User: The starting design is an 82-residue minibinder against a gene transfer agent protein from Sphingomonadaceae.

Target: MRSATLTNQFVGEGYHSLRLGIDELIQLQEKLGAGPNVVATRLLQGEWLVDDIRETIRLGLIGGGMSQKDAFDLVNRCVKEGYLMDYMSVAANTLYAALTGIEDEPLPGEADAPTMENQTPSED

Starting design: SDEEILRLFEEVIRALEEGKSEEEVREAMERLARAAEEDGDDFMANAVRLLIEKLENGESHEDLESKAKVMYNVFKNVAENQ

Predicted starting complex, target first:
Amino acid sequence: MRSATLTNQFVGEGYHSLRLGIDELIQLQEKLGAGPNVVATRLLQGEWLVDDIRETIRLGLIGGGMSQKDAFDLVNRCVKEGYLMDYMSVAANTLYAALTGIEDEPLPGEADAPTMENQTPSED
Amino acid sequence: SDEEILRLFEEVIRALEEGKSEEEVREAMERLARAAEEDGDDFMANAVRLLIEKLENGESHEDLESKAKVMYNVFKNVAENQ
């Protein structure tokens, strides 16, 4: 099963979950005047517009569970002039995950091995 | 597999850093694009094929390396769920 949720993404002063569901993707498309595939391509090719970064992150925060007010405030405080290059990858990650999905491999299925009860090695 | 795609990205980046011939860089990019296609990641495969087009149009190795590193980091971050 695939997910579009990215966990542990650093935005501003903390870590957040970012997710663009269909509703967020439609809003992004409306705001930017370009489809999500075009926006993701611009991000990967270094041809991004300012709102490709800011709006992707804002809507990703909302889709990941943040209120609209808090997402607006966080992006305005932290994803602004002087910092846009720091957030290009976060925006690209979020769109790429939304378009392609994250394959969920069940580590608990392998946790039947006794040594994995060193209590799950990589996800502490 | 994600691990194979990561290794192939690293091969592309290394070829660009070392100043390998255009044909050697193109071949590395082709291997990466095919591996992404085989894993069903048509978006990343198309993104790599855009890099090949830019290489053939004379874009500098430095610009291509920068783009490849962005793509590598995006793929790695999503594969590792970070």
């Amino acid at each position: 099963m695939r997910s579009a949720t990215l966990t542990n993404q650093f935005v501003g002063e903390g870590y957040h979950s970012l997710r663009l569901g269909i509703d967020e993707l439609i809003q992004l498309q409306e705001k930017l005047g370009a489809g999500p595939n075009v926006v993701a391509t611009r991000l990967l090719q270094g041809e991004w517009l300012v709102d490709d970064i800011r709006e992707t992150i804002r809507l990703g925060l909302i889709g990941g569970g943040m209120s609209q007010k808090d997402a607006f405030d966080l992006v305005n405080r932290c994803v602004k002039e002087g910092y846009l290059m720091d957030y290009m990858s976060v925006a690209a990650n979020t769109l790429y995950a939304a378009l392609t999905g994250i394959e969920d491999e069940p580590l608990p299925g392998e946790a039947d091995a006794p040594t994995m009860e060193n209590q799950t090695p990589s996800e502490d | 597999s994600d691990e194979e795609i990561l290794r192939l990205f690293e091969e592309v980046i290394r070829a660009l850093e070392e100043g390998k011939s255009e044909e050697e860089v193109r071949e590395a990019m082709e291997r990466l694009a095919r591996a992404a296609e085989e894993d069903g990641d048509d978006f990343m495969a198309n993104a790599v094929r855009l890099l090949i087009e830019k290489l053939e149009n004379g874009e500098s190795h430095e610009d291509l390396e920068s783009k490849a590193k962005v793509m590598y980091n995006v793929f790695k971050n999503v594969a590792e769920n970070q």

How does it sit?

Reply: All structures and binding outcomes here are computed, not measured. The binder lays helices 3 and 4 across a largely hydrophobic patch around target Leu44 and Tyr96. Binder Phe43 and Val74 touch both residues, while binder Asp41 hydrogen-bonds to the tyrosine. At the edges, binder Lys54 forms a salt bridge with target Glu47, and binder Asn81 hydrogen-bonds to target Thr7.

User: Does V70A with V74E leave binding unchanged?

Reply: No, predicted binding falls sharply. In helix 4, Val70 rests on target Leu44 and Met88, and Val74 on target Leu44, Ala92 and Tyr96. The variant has no reliable placement. Burying a charge is plausibly costly, though the smaller alanine may contribute.

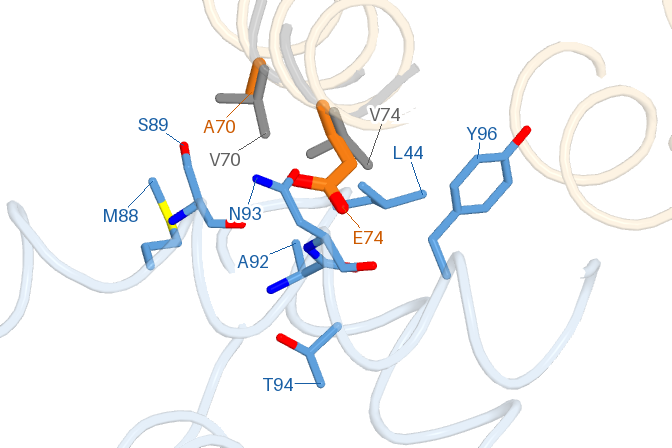
V70A and V74E are overlaid on the earlier pose, with old side chains gray, new ones orange and target residues, including Leu44 and Tyr96, blue. Dashes in these pictures mark polar contacts in a single prediction; only those that persist from model to model count as bonds in the text.

User: Would D41E with V78I be preferred over the incumbent, the best design so far?

Reply: No, the incumbent is predicted to bind better. Its loop residue Asp41 bonds to target Tyr96, and its Val78 fits among target Asn93, Tyr96, Ala97 and Ile102. Either enlargement might spoil that fit, but the variant's position is uncertain.

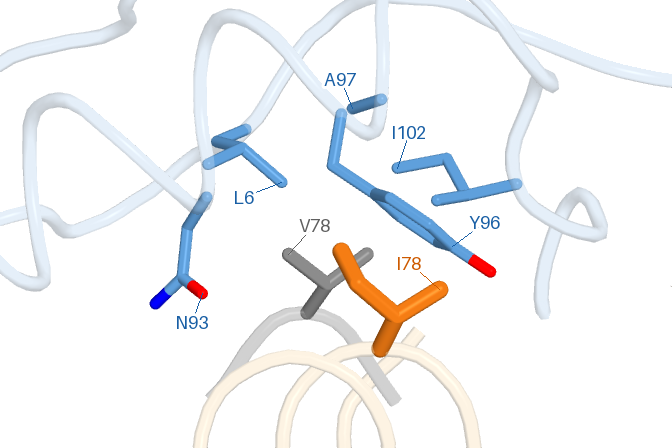
V78I is shown near target Asn93, Tyr96 and Ile102.

User: Which direction does binding move with F43Y?

Reply: Downward, in the prediction. Phe43, in binder helix 3, contacts target Asn37, Ala40, Leu44, Tyr96 and Leu99. An added hydroxyl may suit this mostly nonpolar site poorly, though no dependable pose shows how.

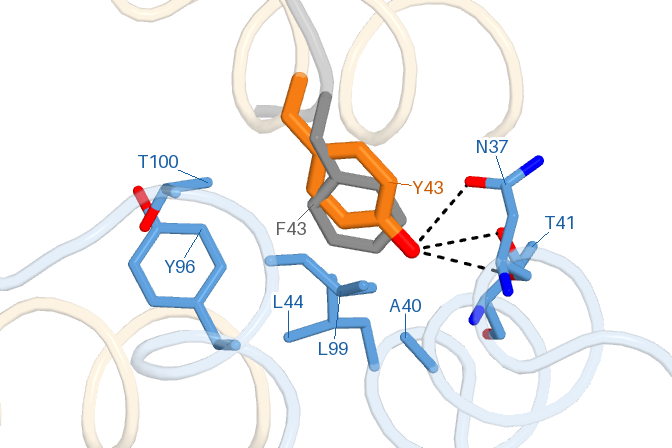
F43Y is shown near target Ala40, Leu44 and Tyr96.

User: Is binding preserved, improved or reduced following K67Q with N81T?

Reply: Greatly reduced, as modelled. In helix 4, Lys67 lies against target Gln45 and Asn81 bonds to target Thr7. Losing charge or reach could matter, but the variant docks too uncertainly to tell.

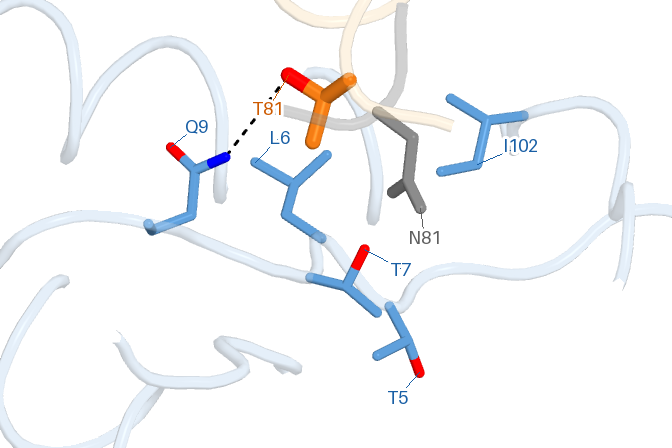
N81T is shown near target Thr7 and Ile102.

User: Rank V74G against the incumbent: which binds more strongly?

Reply: The incumbent, by a wide predicted margin. Glycine removes the side chain bridging target Leu44, Ala92 and Tyr96, and may also loosen helix 4. No convincing complex emerges.

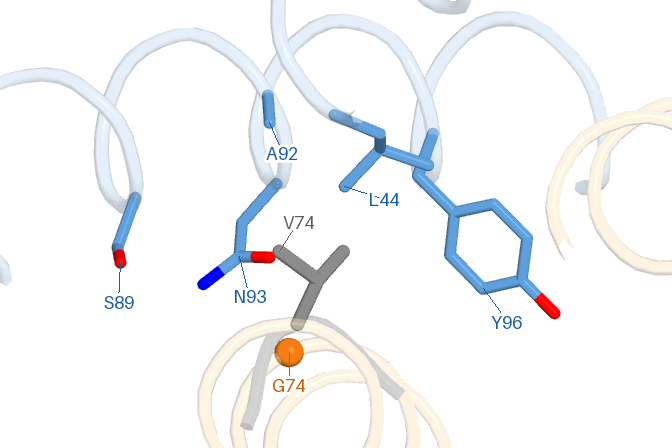
V74G is shown near target Leu44, Ala92 and Tyr96.

User: Does V74P leave binding unchanged?

Reply: No, computed binding drops steeply, with no trustworthy pose. Proline is nonpolar but lacks the backbone NH a helix needs, so it probably distorts the segment facing target Leu44 and Tyr96.

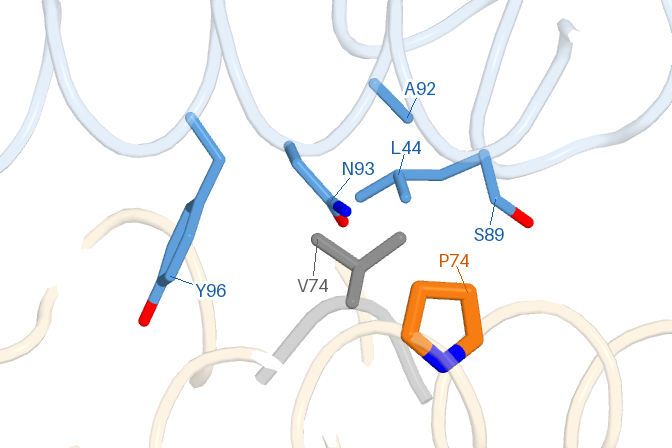
V74P is overlaid on the earlier pose near target Leu44 and Tyr96.

User: Would L6E with N73A be preferred over the incumbent?

Reply: No, the incumbent is expected to bind better. Binder Leu6, in helix 1, has no consistent target contact, and binder Asn73, in helix 4, only grazes target Asn93. The variant cannot be placed reliably, and the contacts do not explain the loss.

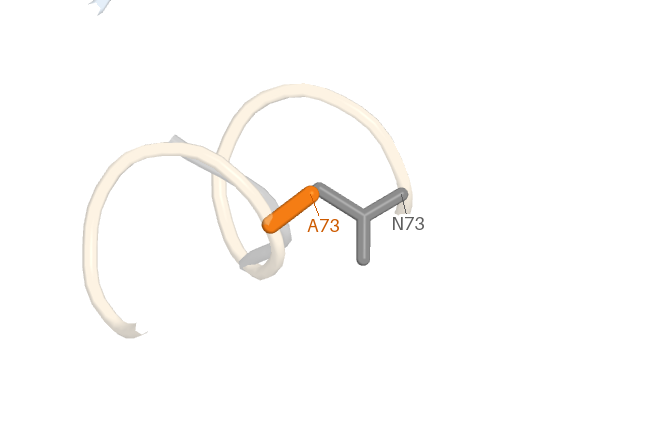
N73A is shown with no target residue close enough to draw.

User: Which direction does binding move with F43L?

Reply: Upward in the prediction, making this variant the incumbent. Leucine keeps target Ala40, Tyr96 and Leu99 while giving up Asn37 and Leu44. Binder Ala47 now reaches target Leu44, and binder Leu50 reaches target Gln45, although binder Val70, Phe75 and Val78 lose some packing. The smaller side chain may let helix 3 settle closer.

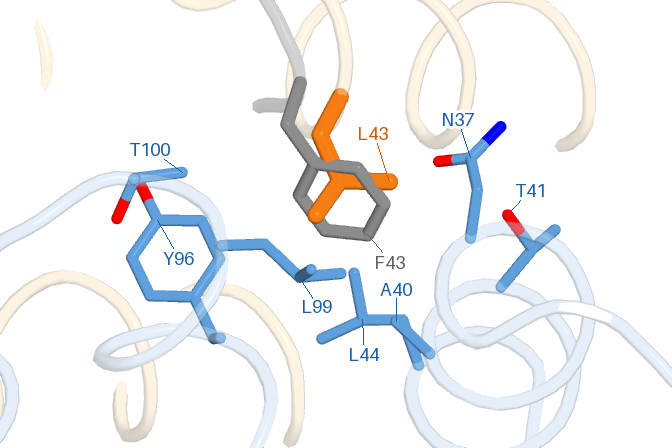
F43L is shown near target Ala40, Tyr96 and Leu99.

User: Is binding preserved, improved or reduced following N81Q?

Reply: Improved, as modelled, and the substitution carries forward. In the incumbent, Asn81 merely brushes target Ile102 and Glu103. Glutamine lies against target Leu6 and Ile102 and hydrogen-bonds to the backbone and side chain of target Thr7. Its extra methylene probably brings the amide within reach.

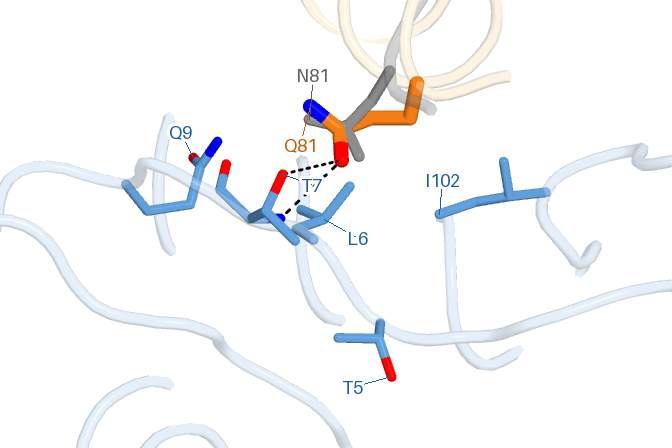
N81Q is shown near target Leu6, Thr7 and Ile102.

User: How does L43I with N46I rank against the incumbent?

Reply: The incumbent is predicted to bind far more strongly. In helix 3, Ile43 keeps target Tyr96 and Leu99 but loses Ala40, and Ile46 loses a faint touch on target Thr41. Binder Gln81 leaves target Ile102, while binder Lys67 gains target Glu47. Branching near the backbone may fit poorly at either substituted position.

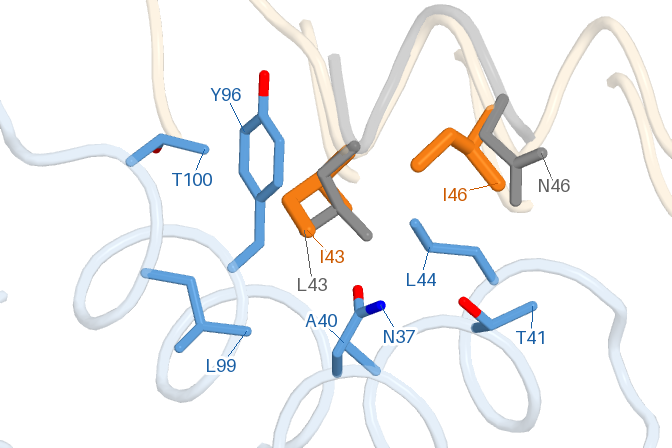
L43I and N46I are shown near target Ala40, Thr41 and Tyr96.

User: Does M71N leave binding unchanged?

Reply: Yes, predicted binding is about the same, so the incumbent stays. This helix 4 position still touches target Leu44, and asparagine adds a hydrogen bond to its backbone. That bond may only repay the cost of taking an amide out of water.

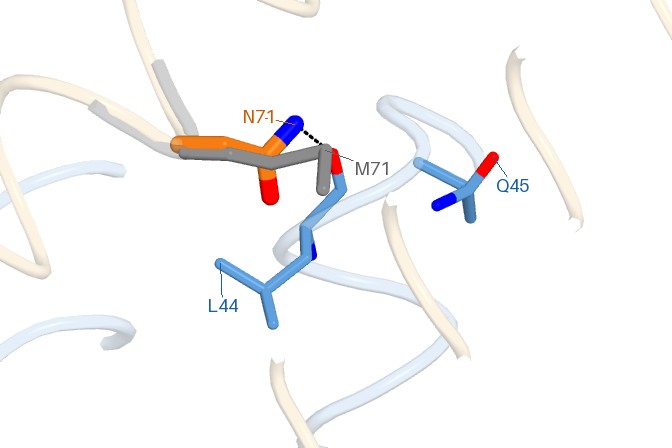
M71N is shown near target Leu44 and Gln45.

User: Would A47V with Q81N be preferred over the incumbent?

Reply: No, the incumbent binds better in the prediction. Val47, in helix 3, keeps target Leu44 and adds Thr41, but loses a backbone hydrogen bond to target Gln45. Binder Asn81 loses target Ile102 and the bond to the Thr7 side chain. Undoing N81Q probably contributes; valine's share is unclear.

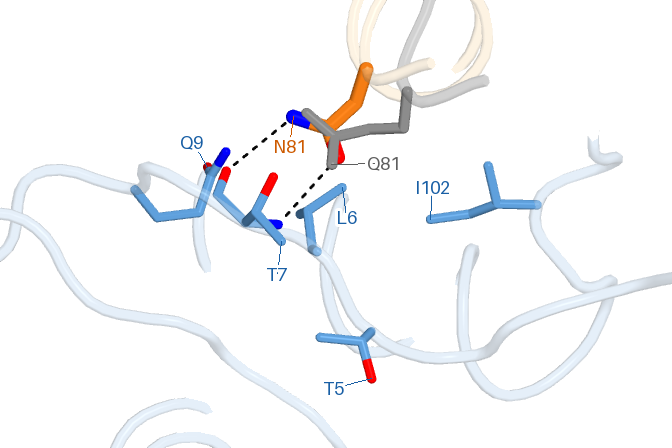
Q81N is shown near target Leu6, Thr7 and Ile102.

User: Which direction does binding move with Q82N?

Reply: Nowhere; computed binding stays about flat, and the incumbent remains. The binder's terminal Gln82 leans on target Glu103, whereas asparagine finds no lasting partner. That contact seems dispensable.

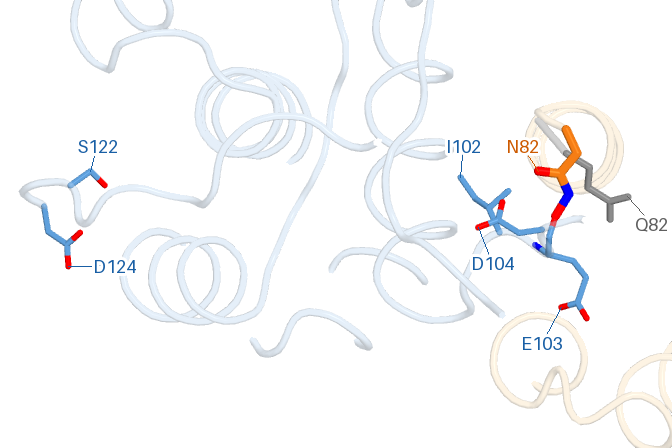
Q82N is shown near target Ile102, Glu103 and Asp104.

User: Is binding preserved, improved or reduced following Q82M?

Reply: Reduced, by prediction. Methionine leaves target Glu103 and just skims Asp104. Asparagine loses the same contact harmlessly, so the cause may be a greasy side chain beside acidic residues.

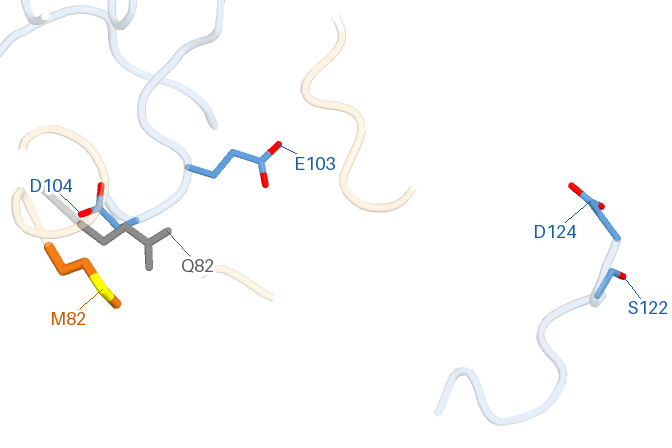
Q82M is shown near target Glu103 and Asp104.

User: Which binds more strongly, M71F with V74D or the incumbent?

Reply: The incumbent, by a large computed margin. Its Met71 and Val74 both cover target Leu44, while the variant finds no credible pose. Aspartate probably suits this hydrophobic patch badly, though phenylalanine's bulk may also interfere.

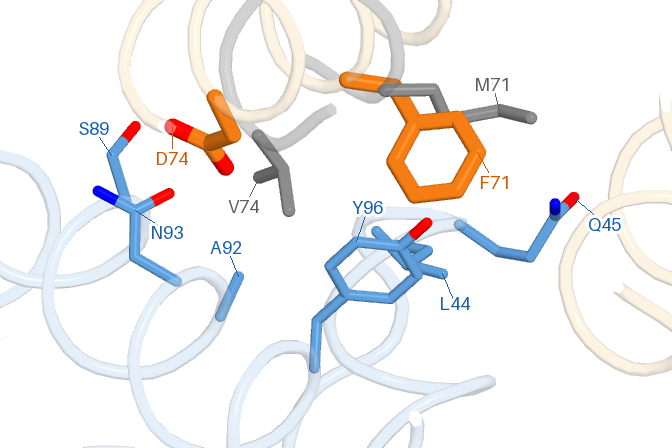
M71F and V74D are overlaid on the earlier pose near target Leu44 and Tyr96.

User: Does L50M leave binding unchanged?

Reply: No, modelled binding goes down. Met50, in helix 3, keeps target Gln45 and adds Thr41, but binder Ala47 loses target Leu44. The longer chain may gain its contact at a neighbour's expense.

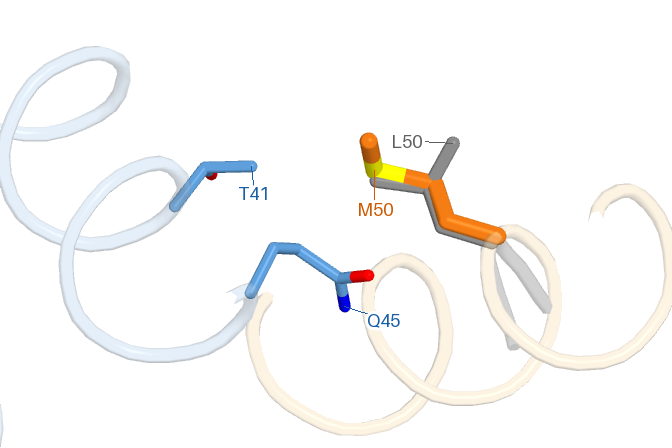
L50M is shown near target Thr41 and Gln45.

User: Would V74P be preferred when made in the present incumbent?

Reply: No, the incumbent is predicted to bind far better. Valine's packing against target Leu44, Ala92 and Tyr96 again gives way to an uncertain pose. The gains elsewhere apparently cannot offset proline here.

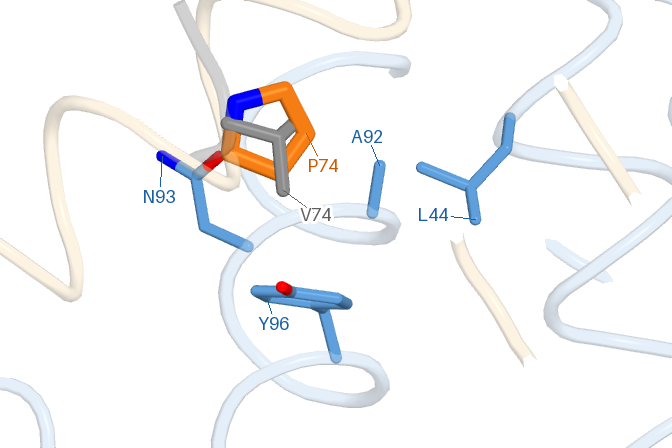
V74P is shown near target Leu44, Ala92 and Tyr96.

User: Which direction does binding move with A47S and V78N?

Reply: Upward, as computed, and both carry forward. Binder Ser47 keeps the backbone hydrogen bond to target Gln45 but leaves Leu44. Binder Asn78 stays against target Tyr96, trading Asn93 and Ala97 for a hydrogen bond to the backbone of target Gly101. Meanwhile, binder Leu43 loses target Leu99, and binder Gln81 loses target Leu6 and the Thr7 backbone bond. Pairing an amide with the target's loop may outweigh these losses, but neither substitution is tested alone.

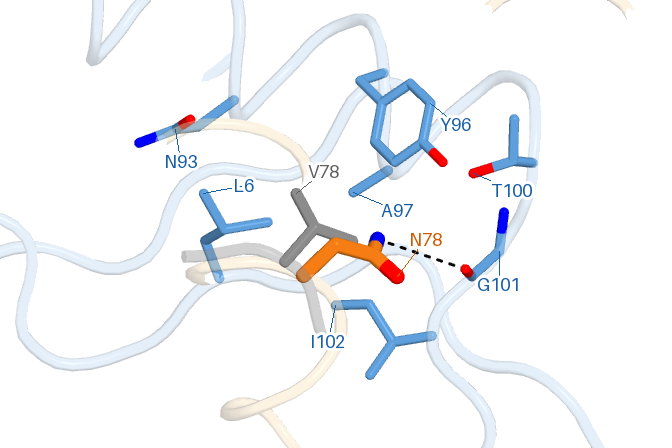
V78N is shown near target Tyr96, Gly101 and Ile102.

User: Is binding preserved, improved or reduced following N46D with V70T?

Reply: Preserved in the prediction, so the incumbent stands. Binder Asp46 loses a marginal contact with target Thr41. Binder Thr70, similar in shape to valine, keeps target Met88 and adds Leu44, while binder Val74 loses target Asn93. These small shifts may cancel.

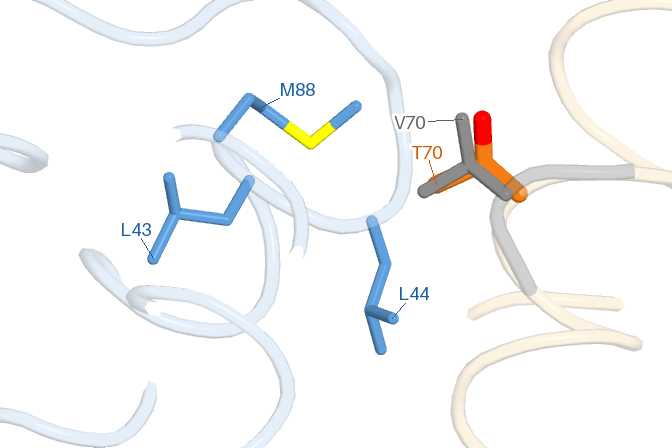
V70T is shown near target Leu44 and Met88.

User: Which design is best overall?

Reply: The one carrying F43L, A47S, V78N and N81Q. It has a confidently modelled interface and is predicted to bind far better than the start.

Final design: SDEEILRLFEEVIRALEEGKSEEEVREAMERLARAAEEDGDDLMANSVRLLIEKLENGESHEDLESKAKVMYNVFKNNAEQQ

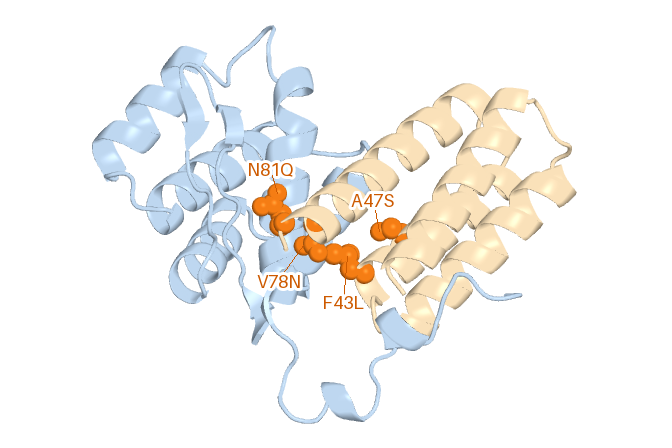
The final complex shows the target in pale blue and the binder in pale orange, with side chains that differ from the start as orange spheres.

User: What does this target want from a binder?

Reply: The predictions favor compact hydrophobic coverage of target Leu44 and Tyr96 by binder Leu43 and Val74, supported by Met44 and Met71, although asparagine is tolerated at 71. Around that core, they favor polar partners: binder Asp41 for target Tyr96, binder Lys54 for target Gln45 and Glu47, and binder Asn78, introduced alongside Ser47, for target Gly101. Binder position 81 does better with glutamine, which ends up against target Ile102, than with asparagine, and position 50 prefers leucine to methionine beside target Gln45.

They disfavor tyrosine at binder position 43 and methionine at 82. Above all, they favor keeping binder Val74: glycine and proline each bring large predicted losses, as do both paired variants that place an acid there.